Designing a nanobody against an SH3 domain-containing protein

The target, an SH3 domain-containing protein from Ruthenibacterium lactatiformans: MNTVTIGIVTDCLSLSIREEPDSDGKVIGTVDALSELMIDEGASNEDFYKVCTEAGVEGFCSKRYVAVRPKG

The starting binder, a nanobody: EVQLVESGGGLVQPGGSLRLSCAASGRTFSNYMMGWFRQAPGKGRELVASIGRGGTFTYYPDSVEGRFTISRDNAKRMVYLQMNSLRAEDTAVYYCAAGRFLRGEFVADYWGQGTQVTVSS

Modelled complex:
Amino acid sequence: MNTVTIGIVTDCLSLSIREEPDSDGKVIGTVDALSELMIDEGASNEDFYKVCTEAGVEGFCSKRYVAVRPKG
Amino acid sequence: EVQLVESGGGLVQPGGSLRLSCAASGRTFSNYMMGWFRQAPGKGRELVASIGRGGTFTYYPDSVEGRFTISRDNAKRMVYLQMNSLRAEDTAVYYCAAGRFLRGEFVADYWGQGTQVTVSS
């Protein structure tokens, strides 16, 4: 089965999606708590995941508010 | 409505490269995530690459990661698959698809007709 890595937004009411992988990056979208995010770990840095939302926003968000879902 | 036409398939030796193209028609091309699937004889269709609407989010299964690269040009309504270091097991019909991710799966709304890639010594 070919599936993308999924993360779940946790420990916040909403999470900023930023254009760049840093805390000063322009906010280009938000997602609510418990939203699912597609994660590209290879394009992520130490503190930020590269993500795509179900709404199609492509950007970066802080790893500290994302729980990576185990498969199965 | 979106129509998709693949090209660039052919016969290639192991270790070789091919670049597949997918031409899309329709005003809403930029609203779709795009993907390449392949289907080998006797097997199901499998996703080998996908790319987000903005062209910056990509996904590859382990079997092709590092060898295949998807890209898109929204102005030209084109999707590309660069395939390097080809192996016999990459032999398949390759399909372009337009759709979205839903719960980790690519859900295609539209499919192309497919283009044959054959990797043989």

The site spans target strands carrying E36, M38, K50, C52 and E58, together with loop residues such as T3, V4 and D40. At the start, the binder's CDR2 loop makes backbone hydrogen bonds to target E58 and lays aromatic rings on the neighboring surface, while CDR3 reaches target V4, E36 and M38. Numbering runs sequentially along each chain and follows no antibody scheme.

All structures and binding outcomes here come from computation, not experiment. Each mutant is built from, and compared with, the parent sequence, meaning the best design so far.

1. The first mutant combines T56I, F101Y and E105Y. Binder T56 hydrogen-bonds to target K50 and E58, F101 rests on target V4 and M38, and E105 has no steady partner. In this mutant, the predicted bond with the target is weaker than in the parent sequence, which stays. Y101 keeps the same neighbors and Y105 reaches target M1 and T3, but I56 can hydrogen-bond only through its backbone, and binder G55 loses its bond to target E58. The missing threonine hydroxyl is a plausible cause, though the mutations are not separated.

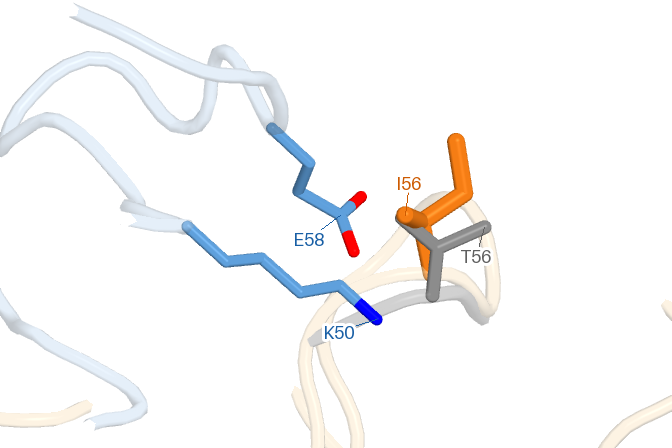
T56I beside target K50 and E58, with the old side chain gray, the new one orange and target residues blue. Only one of the repeated predictions is pictured each time, with dashes for its possible hydrogen bonds; some don't hold up in repeat predictions, and the text doesn't count them.

2. F57K replaces a CDR2 ring that lies against target V4, M38, I39, D40, V51, C52 and E58. Calculations indicate that F57K strongly disfavors complex formation, and it is dropped. The mutant has no reliable bound position, so its contacts are unknown. A flexible, charged lysine is probably a poor substitute for a flat ring on this largely nonpolar patch.

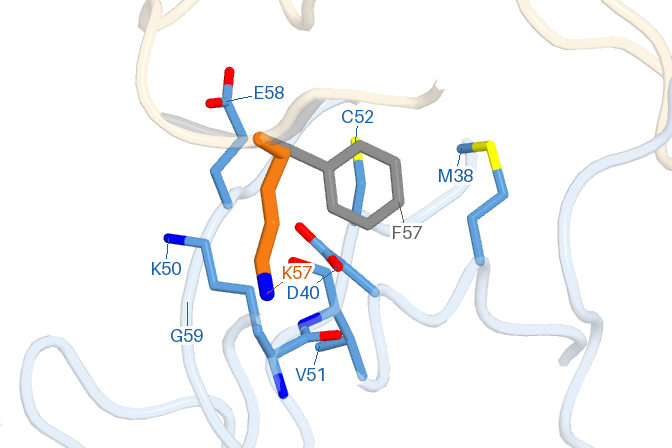
F57K laid onto the parent's pose, near target M38, D40, V51, C52 and E58.

3. G52L and F57T change a glycine that grazes target E58 and that same broadly packed ring. Set against the parent sequence, the mutant's predicted binding is judged far worse, so neither is kept. The model finds no dependable arrangement for the pair. Threonine may cover too little of the patch, leucine may crowd the loop, or both.

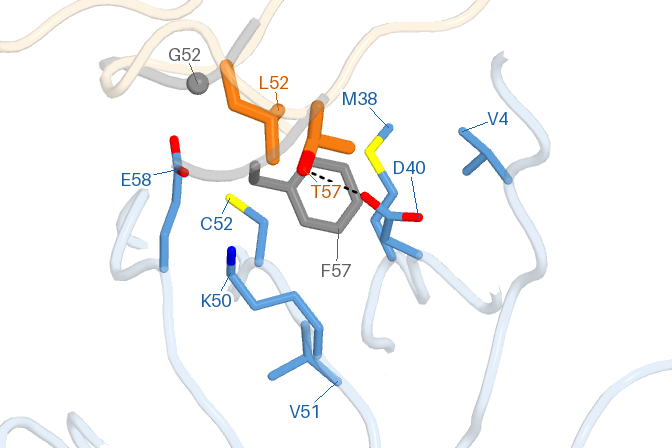
F57T and G52L, with target V4, M38, V51, C52 and E58.

4. G52D alters only the glycine at the edge of target E58. Placed in the parent sequence, it shifts computed binding very unfavorably and is discarded. No trustworthy complex emerges. There may be little room for any side chain here, and an acid near target E58 could add repulsion.

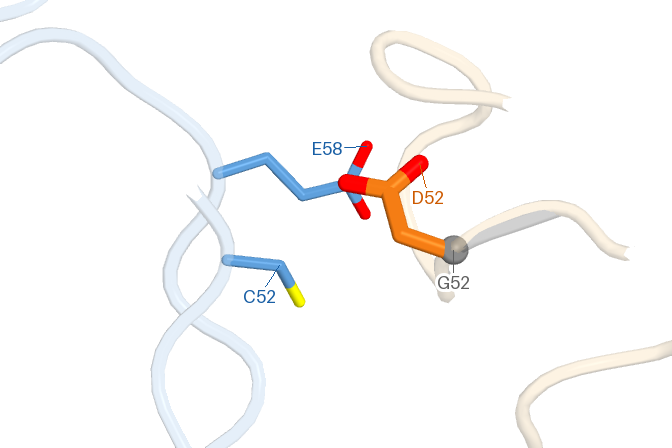
G52D laid onto the parent's pose, beside target C52 and E58.

5. T58H changes a CDR2 threonine in only faint contact with target D40. With T58H included, the binder is expected to outbind the parent sequence, and this mutant becomes the new parent. H58 makes a backbone hydrogen bond to target D40, while binder F57 and G104 lose their contacts with target V4. Since the new bond uses the backbone, histidine may help by changing how CDR2 sits.

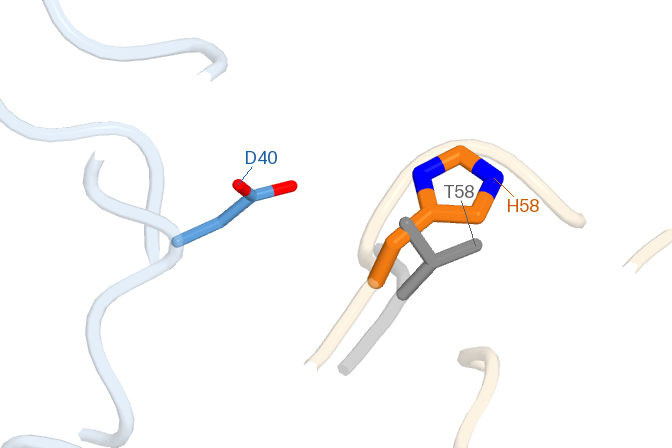
T58H next to target D40.

6. G52I, R53H and F57D all fall in CDR2. G52 skims target E58, R53 bonds to it through the backbone, and F57 covers the patch around target M38 and V51. In this mutant, the modelled association is far weaker than in the parent sequence, which is retained. Its placement is too uncertain to assign contacts. Burying an aspartate and filling the glycine's space could both be costly, and the effect of R53H cannot be separated.

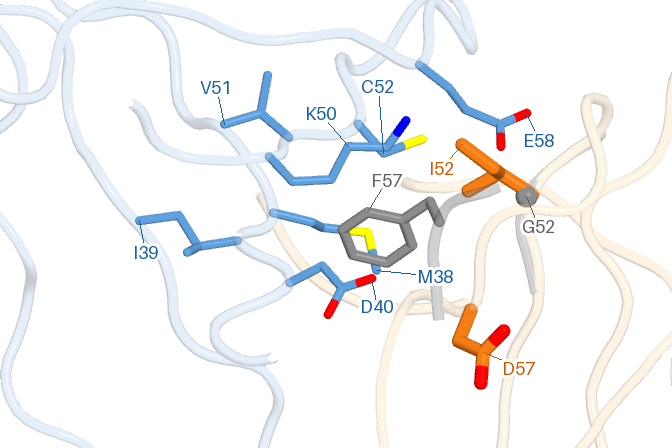
F57D and G52I laid onto the parent's pose, among target M38, I39, D40, V51, C52 and E58.

7. G52Q and R53K replace the glycine bordering target E58 and the arginine whose backbone bonds to it. Calculations indicate that the pair heavily disfavors complex formation, and both are dropped. Again, no clear binding geometry appears. Lysine preserves the positive charge, so suspicion falls more on losing G52, although this mutant cannot prove it.

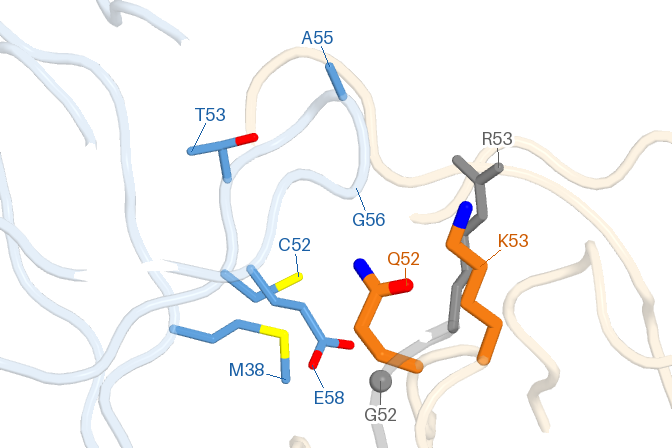
R53K and G52Q, with target C52, T53, A55, G56 and E58.

8. G54E, F101P and R103S span CDR2 and CDR3. In the current parent, G54 bonds through its backbone to target E58, F101 lies on target I6, E36, M38 and E54, and R103 only brushes target E36. Compared with the parent sequence, the mutant's predicted binding is judged better, and all three mutations are carried forward. P101 settles against target M38, C52, T53 and E54, and S103 makes a backbone hydrogen bond to target E54. Binder E54 keeps its backbone bond and leans on target E58 despite their like charges. Elsewhere, binder R53 meets target G56, and binder E105 forms a salt bridge with target K71. Proline may stiffen CDR3 in a useful shape, but no single mutation can claim the gain.

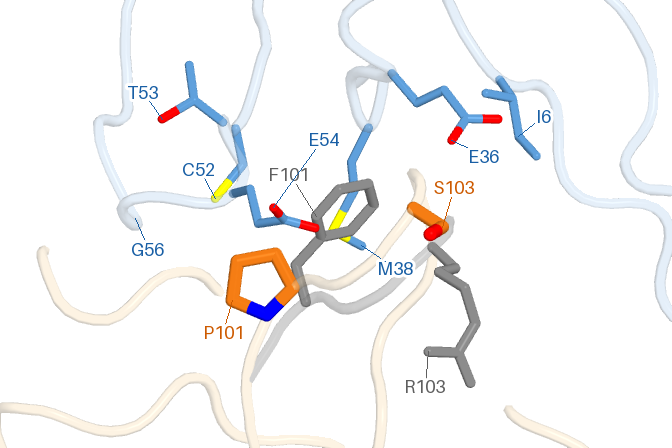
F101P and R103S, with target I6, E36, M38, C52, T53 and E54.

9. L102Y and G104L enlarge two CDR3 residues. L102 rests on target E54, while G104 lightly skirts target V4, I6, E36, L37 and M38. Placed in the parent sequence, they shift predicted binding sharply for the worse and are not kept. Y102 still meets target E54 and L104 presses on target I6 and E36, but binder P101 loses target C52 and T53, and binder R53 loses target G56. The added bulk, or the loss of glycine's flexibility, may displace the loop.

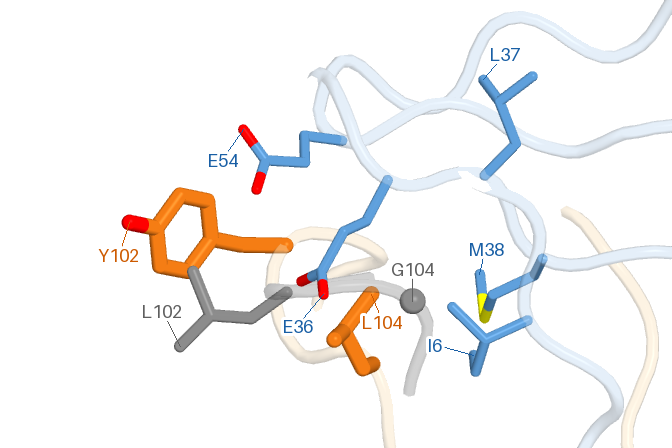
G104L and L102Y beside target I6, E36, L37, M38 and E54.

10. S50L and Y59F each remove a hydroxyl from CDR2. S50 scarcely reaches target M38, and Y59 hydrogen-bonds to the backbone of target T3 while resting on target V4. With both included, the binder is predicted to outbind the parent sequence, and it takes over as parent. L50 fits against target M38, F59 lies on target T3 and V4, and binder M33 gains target C52. Binder P101 loses target C52 and T53, and binder E105 no longer packs against target K71. Better nonpolar cover of the methionine may outweigh these losses and the missing hydrogen bond, though the credit belongs to the pair.

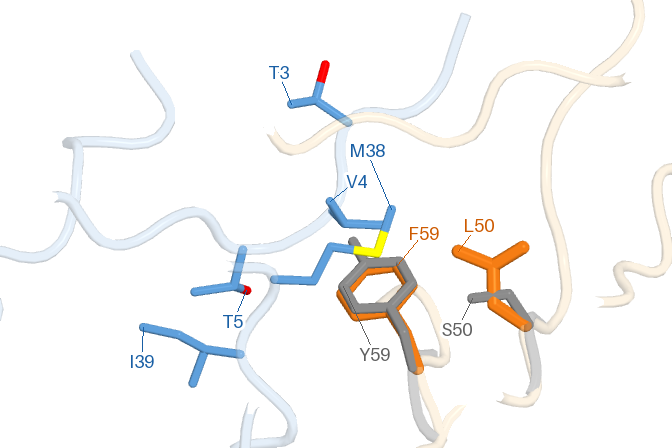
Y59F and S50L, with target T3, V4, T5, M38 and I39.

11. G55L, F59L and L102I come together. G55 bonds through its backbone to target E58, F59 covers target T3 and V4, and L102 now only grazes target E54. In this mutant, computed binding is much weaker than in the parent sequence, which stands. L55 keeps the backbone bond, L59 trades target T3 for D40, and I102 remains peripheral. Binder E54 and F57 gain contacts, but binder R53 loses target G56 and binder S103 loses its bond to target E54. Removing a loop glycine or an aromatic ring may disturb the wider fit.

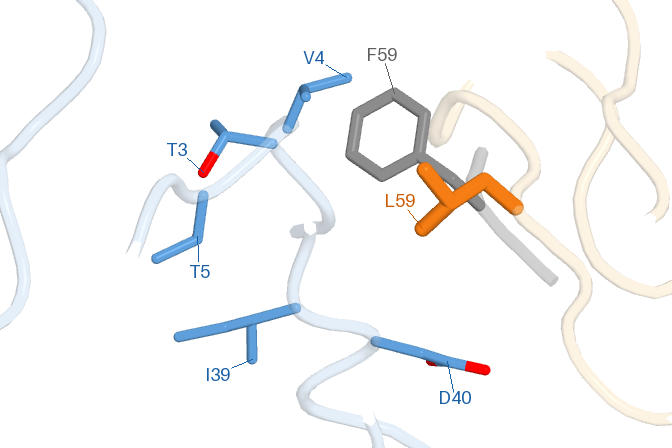
F59L near target T3, V4, T5, I39 and D40.

12. S103N changes the CDR3 serine whose backbone bonds to target E54. Calculations indicate that S103N is roughly neutral toward complex formation, so the parent keeps serine. N103 makes the same bond, which suggests that either small polar side chain can support this backbone contact.

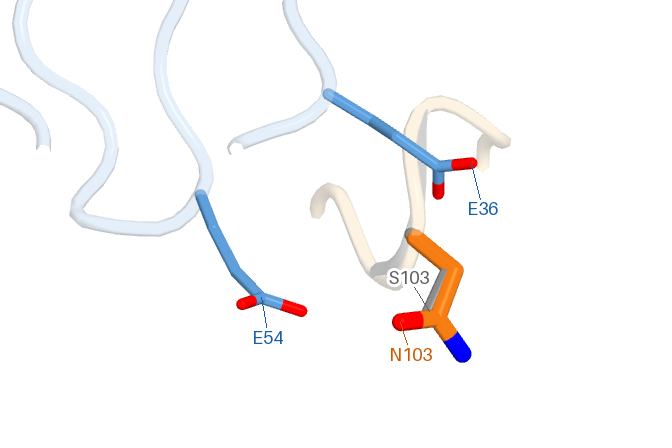
S103N with target E36 and E54.

13. T56D replaces the threonine that hydrogen-bonds to target K50 and E58. Weighed against the parent sequence, the mutant's modelled binding is judged worse, and threonine stays. D56 keeps a backbone bond to target E58 but loses the side-chain bonds and sets its negative charge against that glutamate. A hydroxyl can both accept a hydrogen bond from lysine and donate one to glutamate, so its loss is the likely cost, perhaps compounded by repulsion.

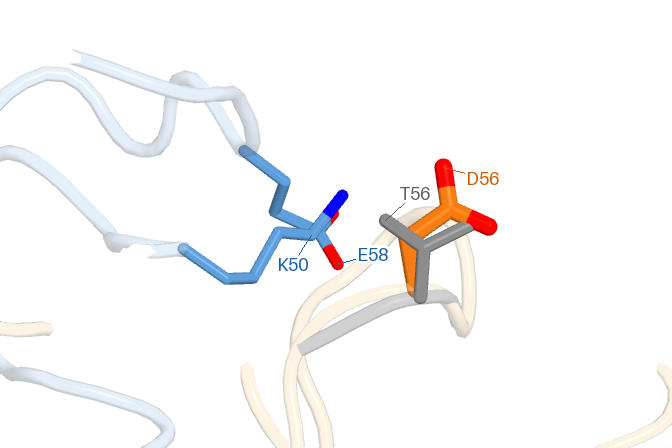
T56D beside target K50 and E58.

14. T56Q and P101F change that same threonine, partner of target K50 and E58, and the proline resting on target M38 and E54. Introduced into the parent sequence, they shift predicted binding very unfavorably and are discarded. F101 spreads over target I6, E36, L37, M38, C52, T53 and E54, and binder G104 gains a backbone bond to target E36. However, Q56 lacks threonine's side-chain bonds, and binder E54 stops leaning on target E58. Broader contact apparently cannot make up for losing the hydroxyl, the proline's rigidity, or both.

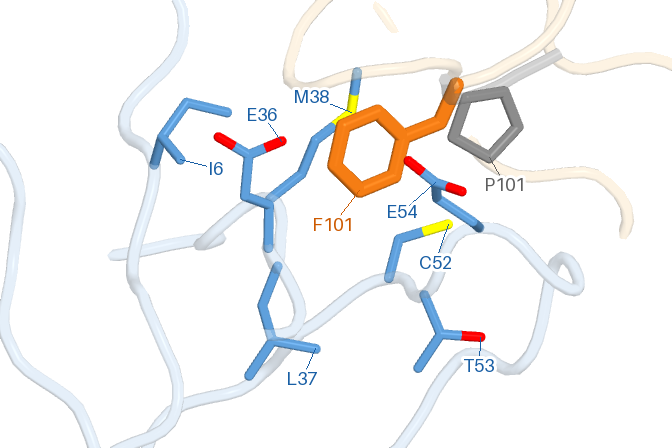
P101F among target I6, E36, L37, M38, C52, T53 and E54.

15. E54H replaces the binder glutamate that lies against target E58 and bonds to it through the backbone. With E54H included, the binder is expected to track the parent sequence closely, and glutamate is retained. H54 preserves both the bond and the packing while removing the like-charge pairing. Charge therefore seems to matter little at this position.

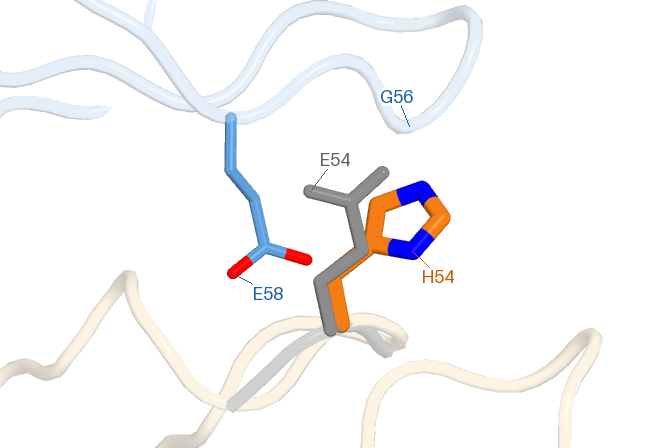
E54H with target G56 and E58.

16. F59Y and P101L alter the ring on target T3 and V4 and the proline on target M38 and E54. In this mutant, the predicted bond with the target is far weaker than in the parent sequence, so neither is adopted. Y59 touches only target V4 and does not recover its original hydrogen bond. L101 keeps proline's partners, and binder G104 gains a backbone bond to target E36. These modest contact changes do not explain so large a drop.

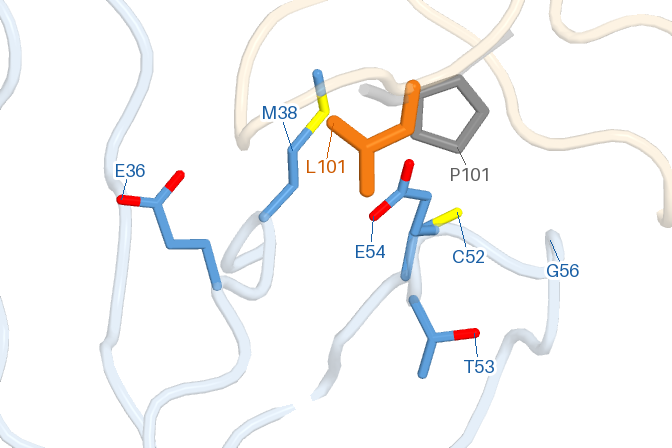
P101L near target E36, M38, C52, T53 and E54.

17. E54L, T56N and H58T all lie in CDR2. Binder E54 contacts target E58, T56 bonds to target K50 and E58, and H58 bonds through its backbone to target D40. Calculations indicate that the combination strongly disfavors complex formation, and the parent sequence stands. L54 keeps the bond and packing, but N56 hydrogen-bonds only through its backbone and T58 hardly reaches target D40. Losing the hydroxyl at 56 and undoing T58H probably both contribute, in line with the single mutations at those positions.

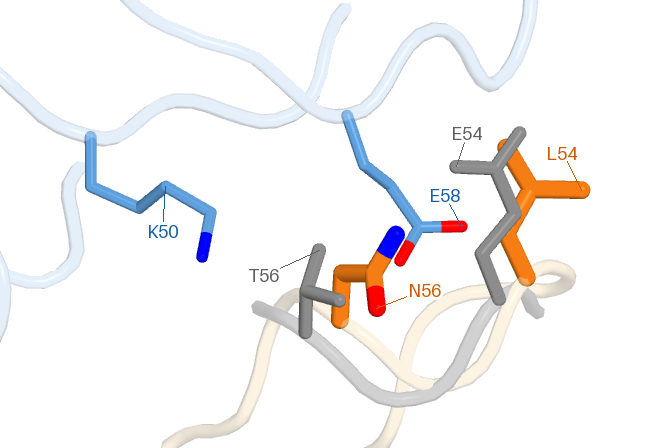
T56N and E54L beside target K50 and E58.

The best design overall is mutant 10, which carries S50L, G54E, T58H, Y59F, F101P and R103S. It is predicted to bind far better than the starting nanobody, and its interface is modelled with confidence.

Its sequence: EVQLVESGGGLVQPGGSLRLSCAASGRTFSNYMMGWFRQAPGKGRELVALIGREGTFHFYPDSVEGRFTISRDNAKRMVYLQMNSLRAEDTAVYYCAAGRPLSGEFVADYWGQGTQVTVSS

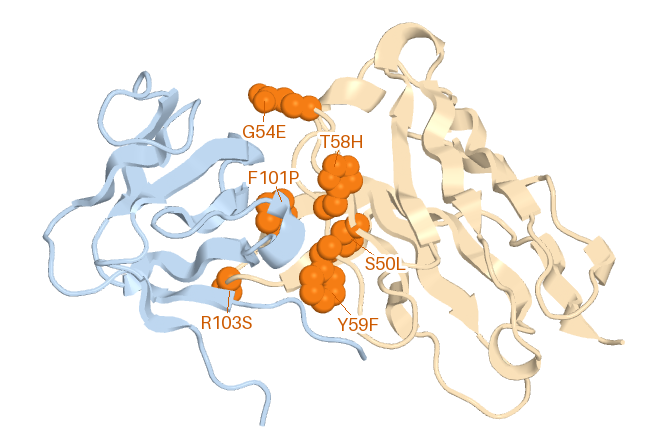
The whole final complex, with the target pale blue, the binder pale orange and side chains that differ from the start as orange spheres.

The predictions favor a binder whose CDR2 carries the interface, with the backbone of residues 53 to 57 hydrogen-bonding to target E58. Within that loop they favor glycine at 52, threonine at 56 for its hydroxyl between target K50 and E58, phenylalanine at 57 on the nonpolar patch, and histidine at 58, whose backbone reaches target D40. Nonpolar L50 and F59, favored as a pair, cover target M38, T3 and V4. In CDR3, proline at 101 and a small polar residue at 103 suit the surface near target E54, though they arrive together with G54E. Binder position 54 accepts glutamate or histidine, and 103 accepts serine or asparagine.

The predictions disfavor replacing binder G52, putting a charged or small polar residue at 57, and giving up the hydroxyl at 56. On the weaker evidence of combined mutations, they also disfavor larger side chains at 55, 101, 102 and 104, even where these touch more of the target.